# Reading a minibinder's interface with a phage head-tail adapter

The starting design is a 90-residue helical minibinder set against a phage head-tail adapter protein from Lactococcus raffinolactis.

Target: MATFFVERYAEVGLNRLKEPIYQWQRDSDPVNGWFDMLTGDEASSTNSFIAESSHIFVTEDVTLDISSQCRLYNNKSGLTFEITYVDNPVELDHHLEIYCKRVV

Starting design: GRFVLPERILSNEEIAEEVREIFRAYREGEIESKLEFYMAFRQLFKRNGKMKLFRAFKRRLFRKLKEKGVKDPRHAFSEEEIDEILRVLQ

Co-folded model of the target and the binder:
Amino acid sequence: MATFFVERYAEVGLNRLKEPIYQWQRDSDPVNGWFDMLTGDEASSTNSFIAESSHIFVTEDVTLDISSQCRLYNNKSGLTFEITYVDNPVELDHHLEIYCKRVV
Amino acid sequence: GRFVLPERILSNEEIAEEVREIFRAYREGEIESKLEFYMAFRQLFKRNGKMKLFRAFKRRLFRKLKEKGVKDPRHAFSEEEIDEILRVLQ
Repeated sequence: MATFFVERYAEVGLNRLKEPIYQWQRDSDPVNGWFDMLTGDEASSTNSFIAESSHIFVTEDVTLDISSQCRLYNNKSGLTFEITYVDNPVELDHHLEIYCKRVV
Repeated sequence: GRFVLPERILSNEEIAEEVREIFRAYREGEIESKLEFYMAFRQLFKRNGKMKLFRAFKRRLFRKLKEKGVKDPRHAFSEEEIDEILRVLQ
């Protein structure tokens, strides 16, 4: 089991010229799930977003408001992962598959 | 996730036997959660280098669940339905 926090790129205020300031904002509630490396067979997927991903995060929290505009932060490792694709297999609401790659 | 040593690669027939065991283990409560049940299949196929087959297996499994209108597969599948899903390995 692994724990991540969702981060969202959001307006947090204005500068002196009244222009928006954007920052990554971290959700306060953690998301638990399974974190695993993708294999070469998965990297040969016809979905180009999956093909560029290095990891998958799998969670039962199907109500999670998450998309490729978000990223994942692991507070134990300090690592951040860019989300490339979010899948709800056959739209069953059994779990979410969150494909990601490490932010360099 | 610790260092993992290589294990013997299973044939498709042996994988099918392990899939049936995972269904049984979940049905009988040895596997407690539906996510653990799903991840058991993923790890089985991954360690045997069969992730293309896993994608096909996953598609069949979840389409069957959707057709039946259930989210929790614990008691959802007959032996005949498991056989149908396992045709991906043939």

The binder's helix 2 lies across target strand residues W34, D36, V58 and E97. Helix 3 runs from the acidic target pair D41 and E42 to the target loop spanning P89 to H95. All structures and outcomes here are computed, and none has been checked by experiment. Each variant mutates the binder and is compared with the incumbent, the best design so far.

## Variant 1

What follows from V19->T, Y38->F and H75->N? V19 in helix 1 and H75 in a loop have no steady target contact, while Y38 in helix 2 packs against target H95 and hydrogen-bonds to target E97.

The variant comes out ahead in the prediction and becomes the incumbent. F38 keeps the H95 contact, and T19 and N75 stay off the interface. The hydroxyl seems dispensable, though no single mutation can take the credit.

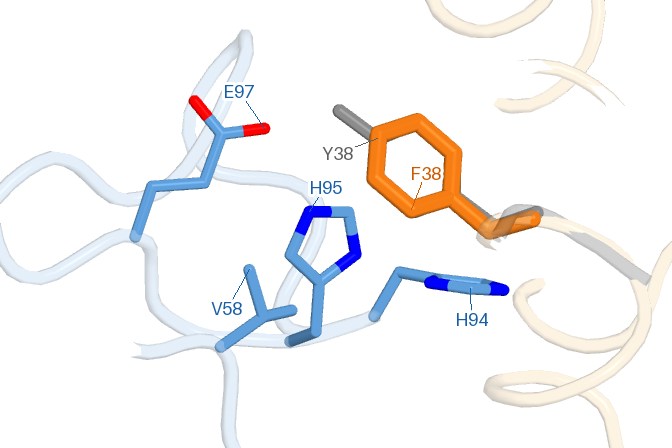
Y38->F near target V58, H94, H95 and E97, with the old side chain gray, the new one orange and target residues blue. Here and below, any dashes link polar atoms that lie close in one sampled model; the text goes by what most predictions agree on, which may be fewer bonds.

## Variant 2

How do L35->F, R63->K and V70->A fare? L35 in helix 2 contacts target V58 and E60. R63 in helix 3 grazes target V90, and loop residue V70 grazes target L92.

They are predicted to impair binding and are dropped. K63 and A70 remain marginal. F35 spreads onto more of the target, including M1, G33 and W34, while binder K34 loses its packing against target E60. The ring may crowd this site.

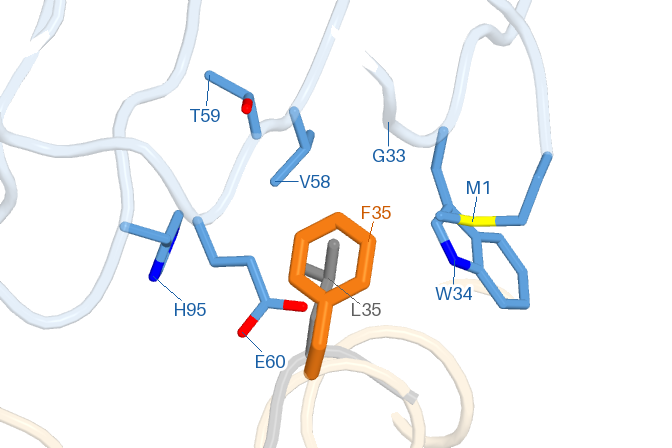
L35->F among target M1, G33, W34, V58, T59, E60 and H95.

## Variant 3

What about R42->I with F62->E? R42 in helix 2 forms salt bridges with target D36 and E42 and hydrogen-bonds to the target M37 backbone. F62 in helix 3 rests against target P89, V90, H94 and H95.

This variant is expected to be a far weaker binder and is discarded. No reliable pose emerges. Removing a positive charge from an acidic patch and putting a carboxylate in a ring's place could each be costly.

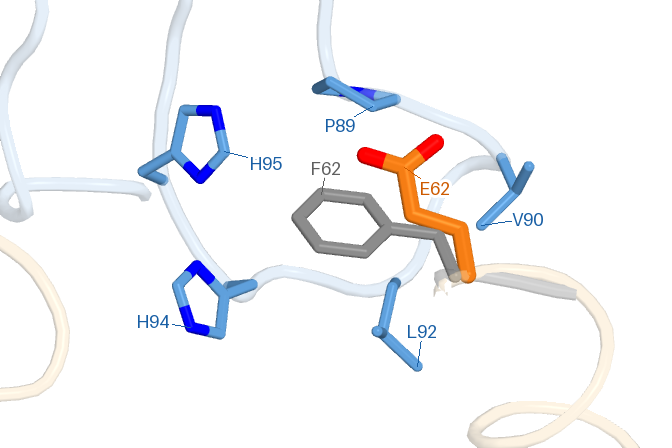
F62->E near target P89, V90, L92, H94 and H95, with the variant laid onto the earlier pose.

## Variant 4

What does R55->L do? In the incumbent, this helix 3 arginine only brushes target D41 and E42.

It is predicted to boost binding and is carried forward. L55 packs against target E42, and binder R42 and K52 gain packing with target D36 and D41, respectively. A compact, helix-friendly leucine probably fits the nonpolar stem of the glutamate better than a mobile arginine does.

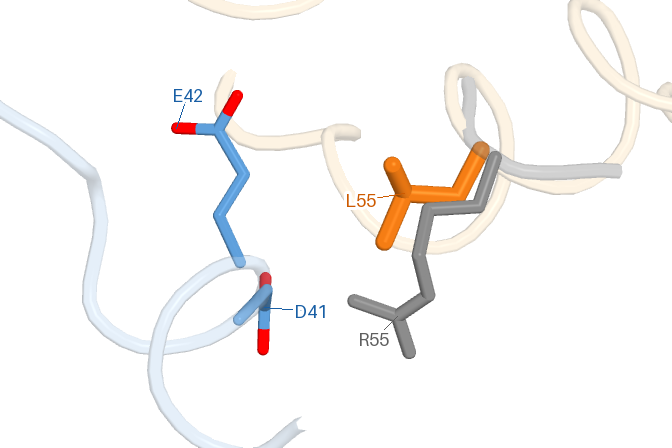
R55->L beside target D41 and E42.

## Variant 5

How does M51->N compare? M51 in helix 3 lies against target T39, D41 and E42.

It comes out far behind in the prediction, so methionine stays. N51 keeps those neighbours and adds a hydrogen bond to target T39, but binder R42, L55 and F62 each lose a contact. The short polar side chain may seat the whole binder less snugly.

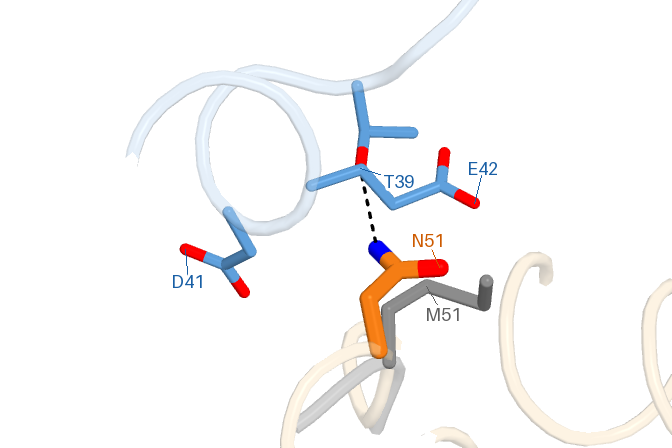
M51->N beside target T39, D41 and E42.

## Variant 6

What happens with K46->Y, M51->H and K66->F? K46 in helix 2 pairs with target D36 and touches target T39. In helix 3, M51 covers target T39, D41 and E42, and K66 hydrogen-bonds to the target V90 backbone.

Together they are predicted to diminish binding sharply, and none is kept. The model cannot place the binder with confidence. Stiff rings replace flexible chains and remove a salt bridge, but the blame cannot be divided.

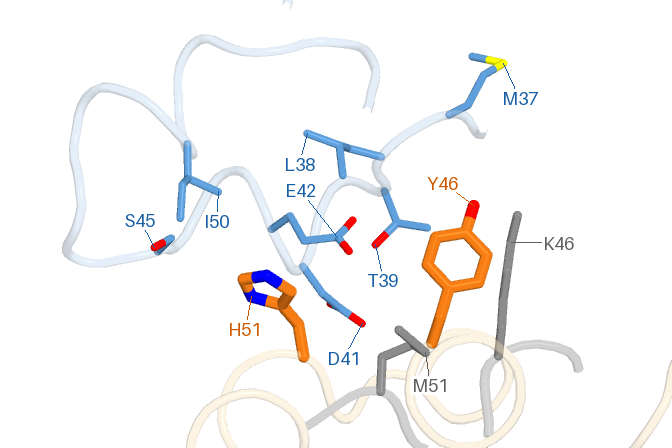
M51->H and K46->Y near target M37, L38, T39, D41, E42, S45 and I50.

## Variant 7

What is the effect of K52->N, at a helix 3 position that leans on target D41?

Predicted binding is about the same, and the incumbent stands. N52 only skims target D41, while binder L35 picks up target T59. The lysine's contact apparently contributes little.

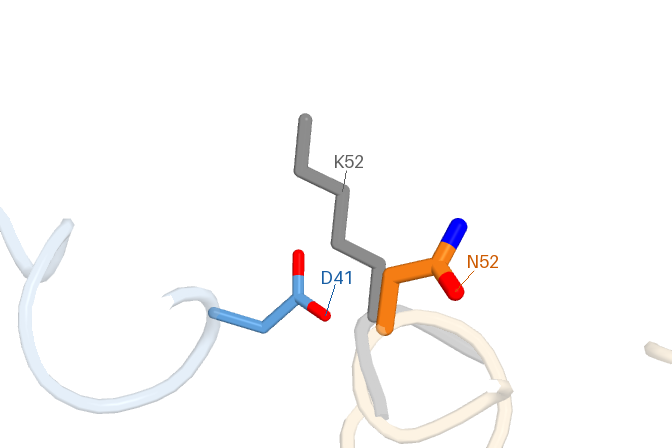
K52->N beside target D41.

## Variant 8

How do R42->V, K46->N and K66->N fare? In helix 2, R42 bridges to target D36 and E42, and K46 to D36. K66 in helix 3 reaches the target V90 backbone.

The result is expected to be a much weaker binder and is set aside. Its placement on the target is uncertain. Shorter, neutral side chains presumably leave the target's carboxylates without partners, although the mutations are not tested separately.

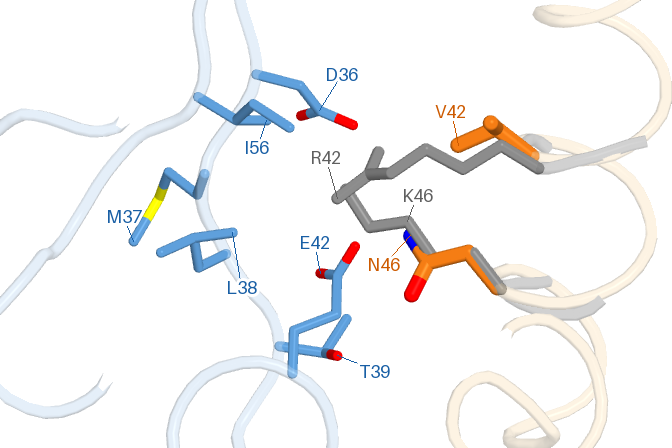
K46->N and R42->V near target D36, M37, L38, T39, E42 and I56, with the variant laid onto the earlier pose.

## Variant 9

What comes of R2->V? This loop residue near the binder's N-terminus touches target W34 in the incumbent.

The variant comes out roughly level in the prediction and is not adopted. V2 has no steady target contact, suggesting that the arginine's touch is incidental.

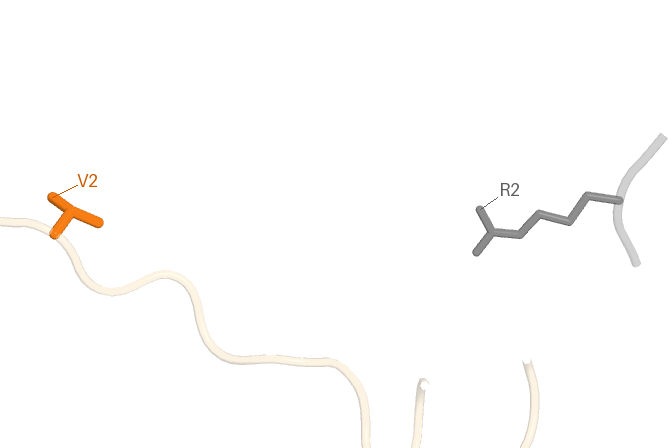
R2->V, with the old binder laid onto the new pose and no target residue close enough to draw.

## Variant 10

What do L55->A and V70->F bring? L55 in helix 3 packs against target E42, and V70 in a loop just reaches target L92.

The pair is predicted to diminish binding and is dropped. A55 loses hold of the target, and F70 remains marginal despite its size. Lost leucine packing is a plausible cause, consistent with variant 4, though F70 may contribute.

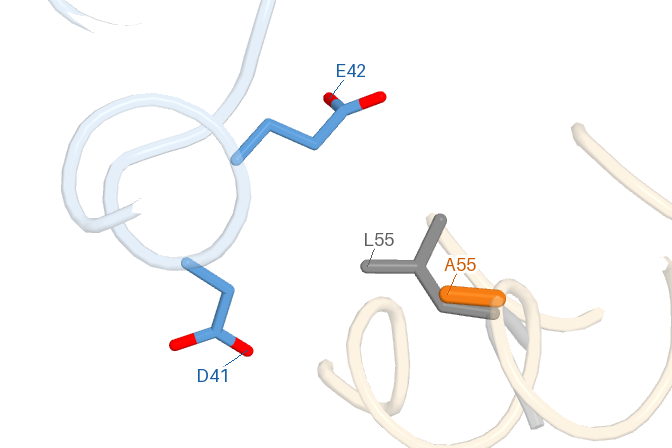
L55->A beside target D41 and E42.

## Variant 11

How does S33->D play out? This loop serine, just before helix 2, makes glancing contact with target E60.

The variant is expected to be a stronger binder and becomes the incumbent. D33 sits near the like charge of target E60, so its own contact does not explain the gain. Aspartate may cap helix 2 and settle its first turn, where binder L35 gains target T59 and H95, and binder E36 gains target W34.

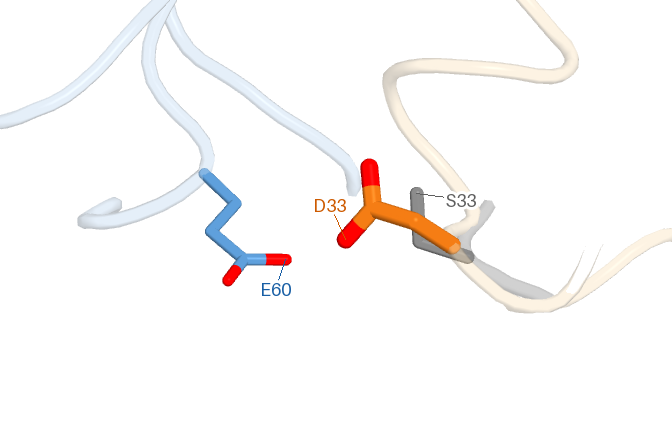
S33->D beside target E60.

## Variant 12

What does L35->F do alone? This helix 2 leucine now nestles among target W34, V58, T59, E60 and H95.

It is predicted to impair binding severely, and leucine stays. F35 loses target H95, while binder K34 and E36 lose packing against target E60 and W34, respectively. As variant 2 hinted, the site seems to suit a branched aliphatic side chain better than a broad ring.

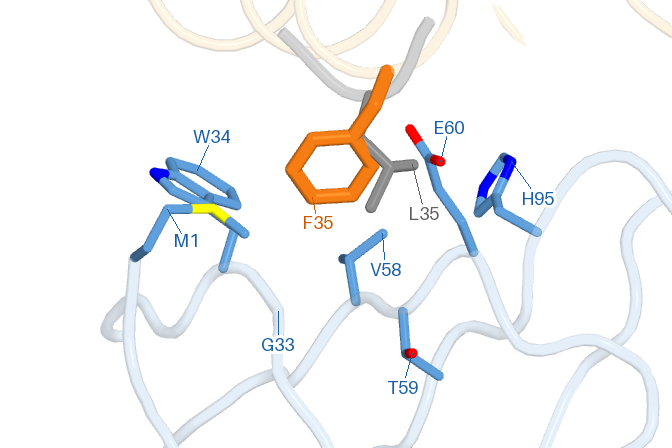
L35->F among target M1, G33, W34, V58, T59, E60 and H95.

## Variant 13

What about F37->T in helix 2 with F77->L in a loop? Neither phenylalanine has a steady target contact.

The pair comes out ahead in the prediction, and both are carried forward. The new residues also stay off the target, but binder K34 trades packing for a salt bridge with target E60, and binder K71 reaches target D93. The effect is presumably indirect, perhaps through the binder's own packing.

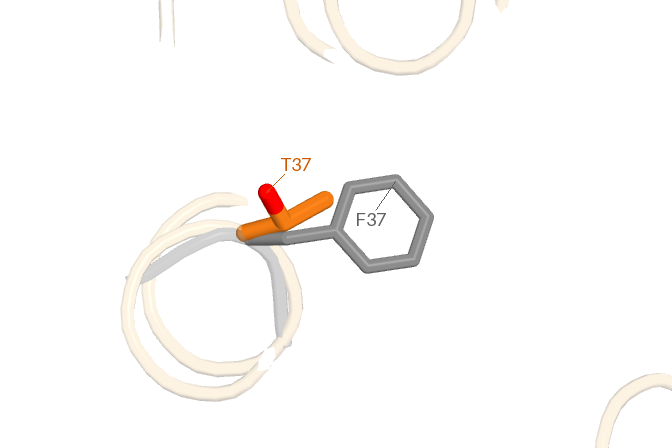
F37->T, with no target residue close enough to draw.

## Variant 14

What follows from E36->Q and K52->D? E36 in helix 2 rests on target W34, and K52 in helix 3 on target D41.

Little change in binding is predicted, so the incumbent remains. Q36 keeps the W34 contact, while D52 puts a negative charge near target D41. Both positions seem tolerant, unless the effects cancel.

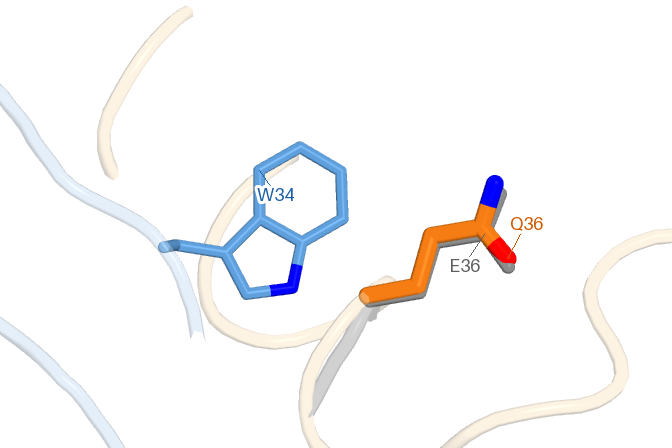
E36->Q beside target W34.

## Variant 15

How do K52->R, F62->Y and K71->L compare? In helix 3, K52 touches target D41, and F62 fits against target P89, V90, L92, H94 and H95. Loop residue K71 touches target D93.

The variant falls far behind in the prediction and is discarded. R52 keeps D41, Y62 loses P89 and V90, and L71 shifts to target L92 and H94. Binder K34 also loses its salt bridge. The added hydroxyl may fit poorly against the nonpolar part of the target loop, but L71 could share the blame.

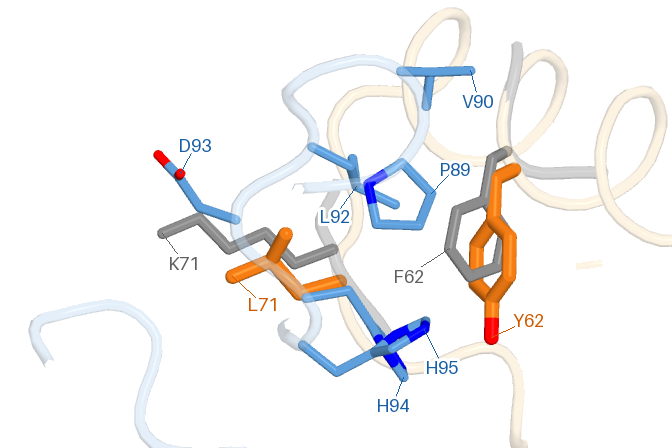
F62->Y and K71->L near target P89, V90, L92, D93, H94 and H95.

## Variant 16

What does R24->E do, at a helix 1 position with no steady target contact?

It is expected to bind about as well as the incumbent and is not kept. E24 also stays clear of the target, which probably explains why the charge reversal matters little.

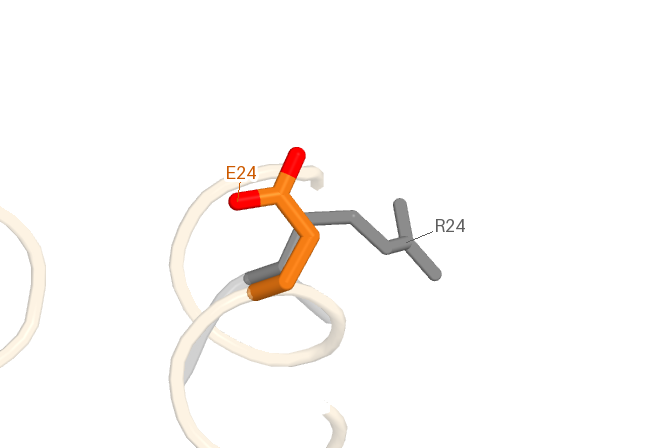
R24->E, with no target residue close enough to draw.

## Variant 17

What happens with K58->L, where the helix 3 lysine forms a salt bridge with target E97?

Predicted binding holds roughly steady, and lysine stays. L58 hardly reaches target E97, and binder K34 loses its bridge to target E60. New contacts may compensate, including binder F38 on target V58 and a bridge from binder K71 to target D93.

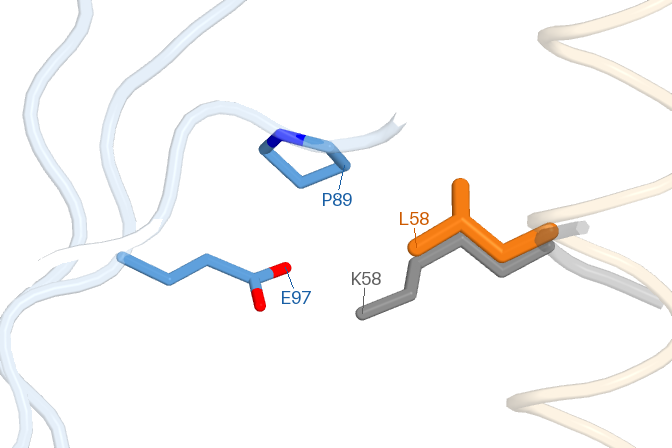
K58->L near target P89 and E97.

## Variant 18

How does M51->R fare? This helix 3 methionine now packs against target T39 and E42.

The variant is expected to be a weaker binder and is dropped. R51 gains a salt bridge with target E42 but leaves target T39, and binder R42 loses its hydrogen bond to the target M37 backbone, as with N51. Methionine's nonpolar fit appears to outweigh an added polar bond.

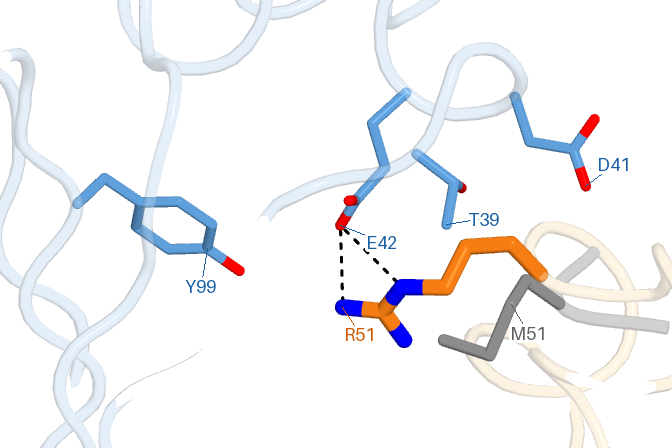
M51->R near target T39, D41, E42 and Y99.

## What this target wants from a binder

The best design overall is variant 13, carrying V19->T, S33->D, F37->T, Y38->F, R55->L, H75->N and F77->L. It comes out far ahead of the start in the prediction, with a confidently modelled interface.

Final design: GRFVLPERILSNEEIAEETREIFRAYREGEIEDKLETFMAFRQLFKRNGKMKLFLAFKRRLFRKLKEKGVKDPRNALSEEEIDEILRVLQ

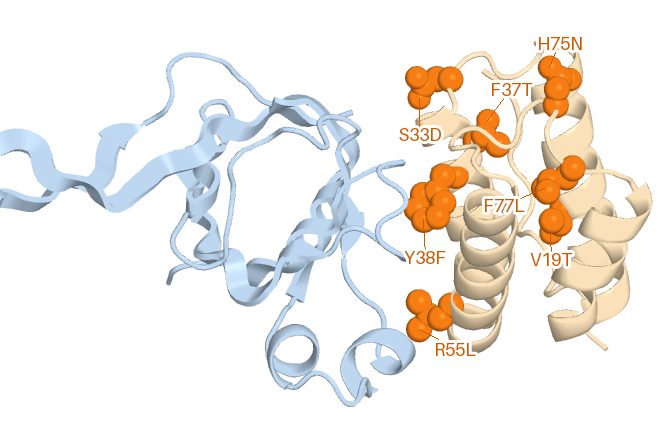
The whole final complex, with the target pale blue, the binder pale orange and side chains that differ from the start as orange spheres.

The predictions favor well-fitted nonpolar side chains on helices 2 and 3. Single mutations support binder L35 beside target W34 and V58, M51 over target T39 and E42, and L55 against target E42. They also support D33 just before helix 2.

Evidence from combined mutations is less direct. It favors binder F62 against the target's P89 to H95 loop, long positive side chains at binder 42 and 46 facing target D36, and K66 at the target V90 backbone. Binder positions 2, 24, 52 and 58 appear tolerant.

The predictions argue against phenylalanine at binder 35, asparagine or arginine at 51 and, more tentatively, alanine at 55, polar groups at 62 and loss of charge at 42 or 46. On this acidic surface, an extra salt bridge or hydrogen bond is no sure gain if it disturbs the surrounding fit.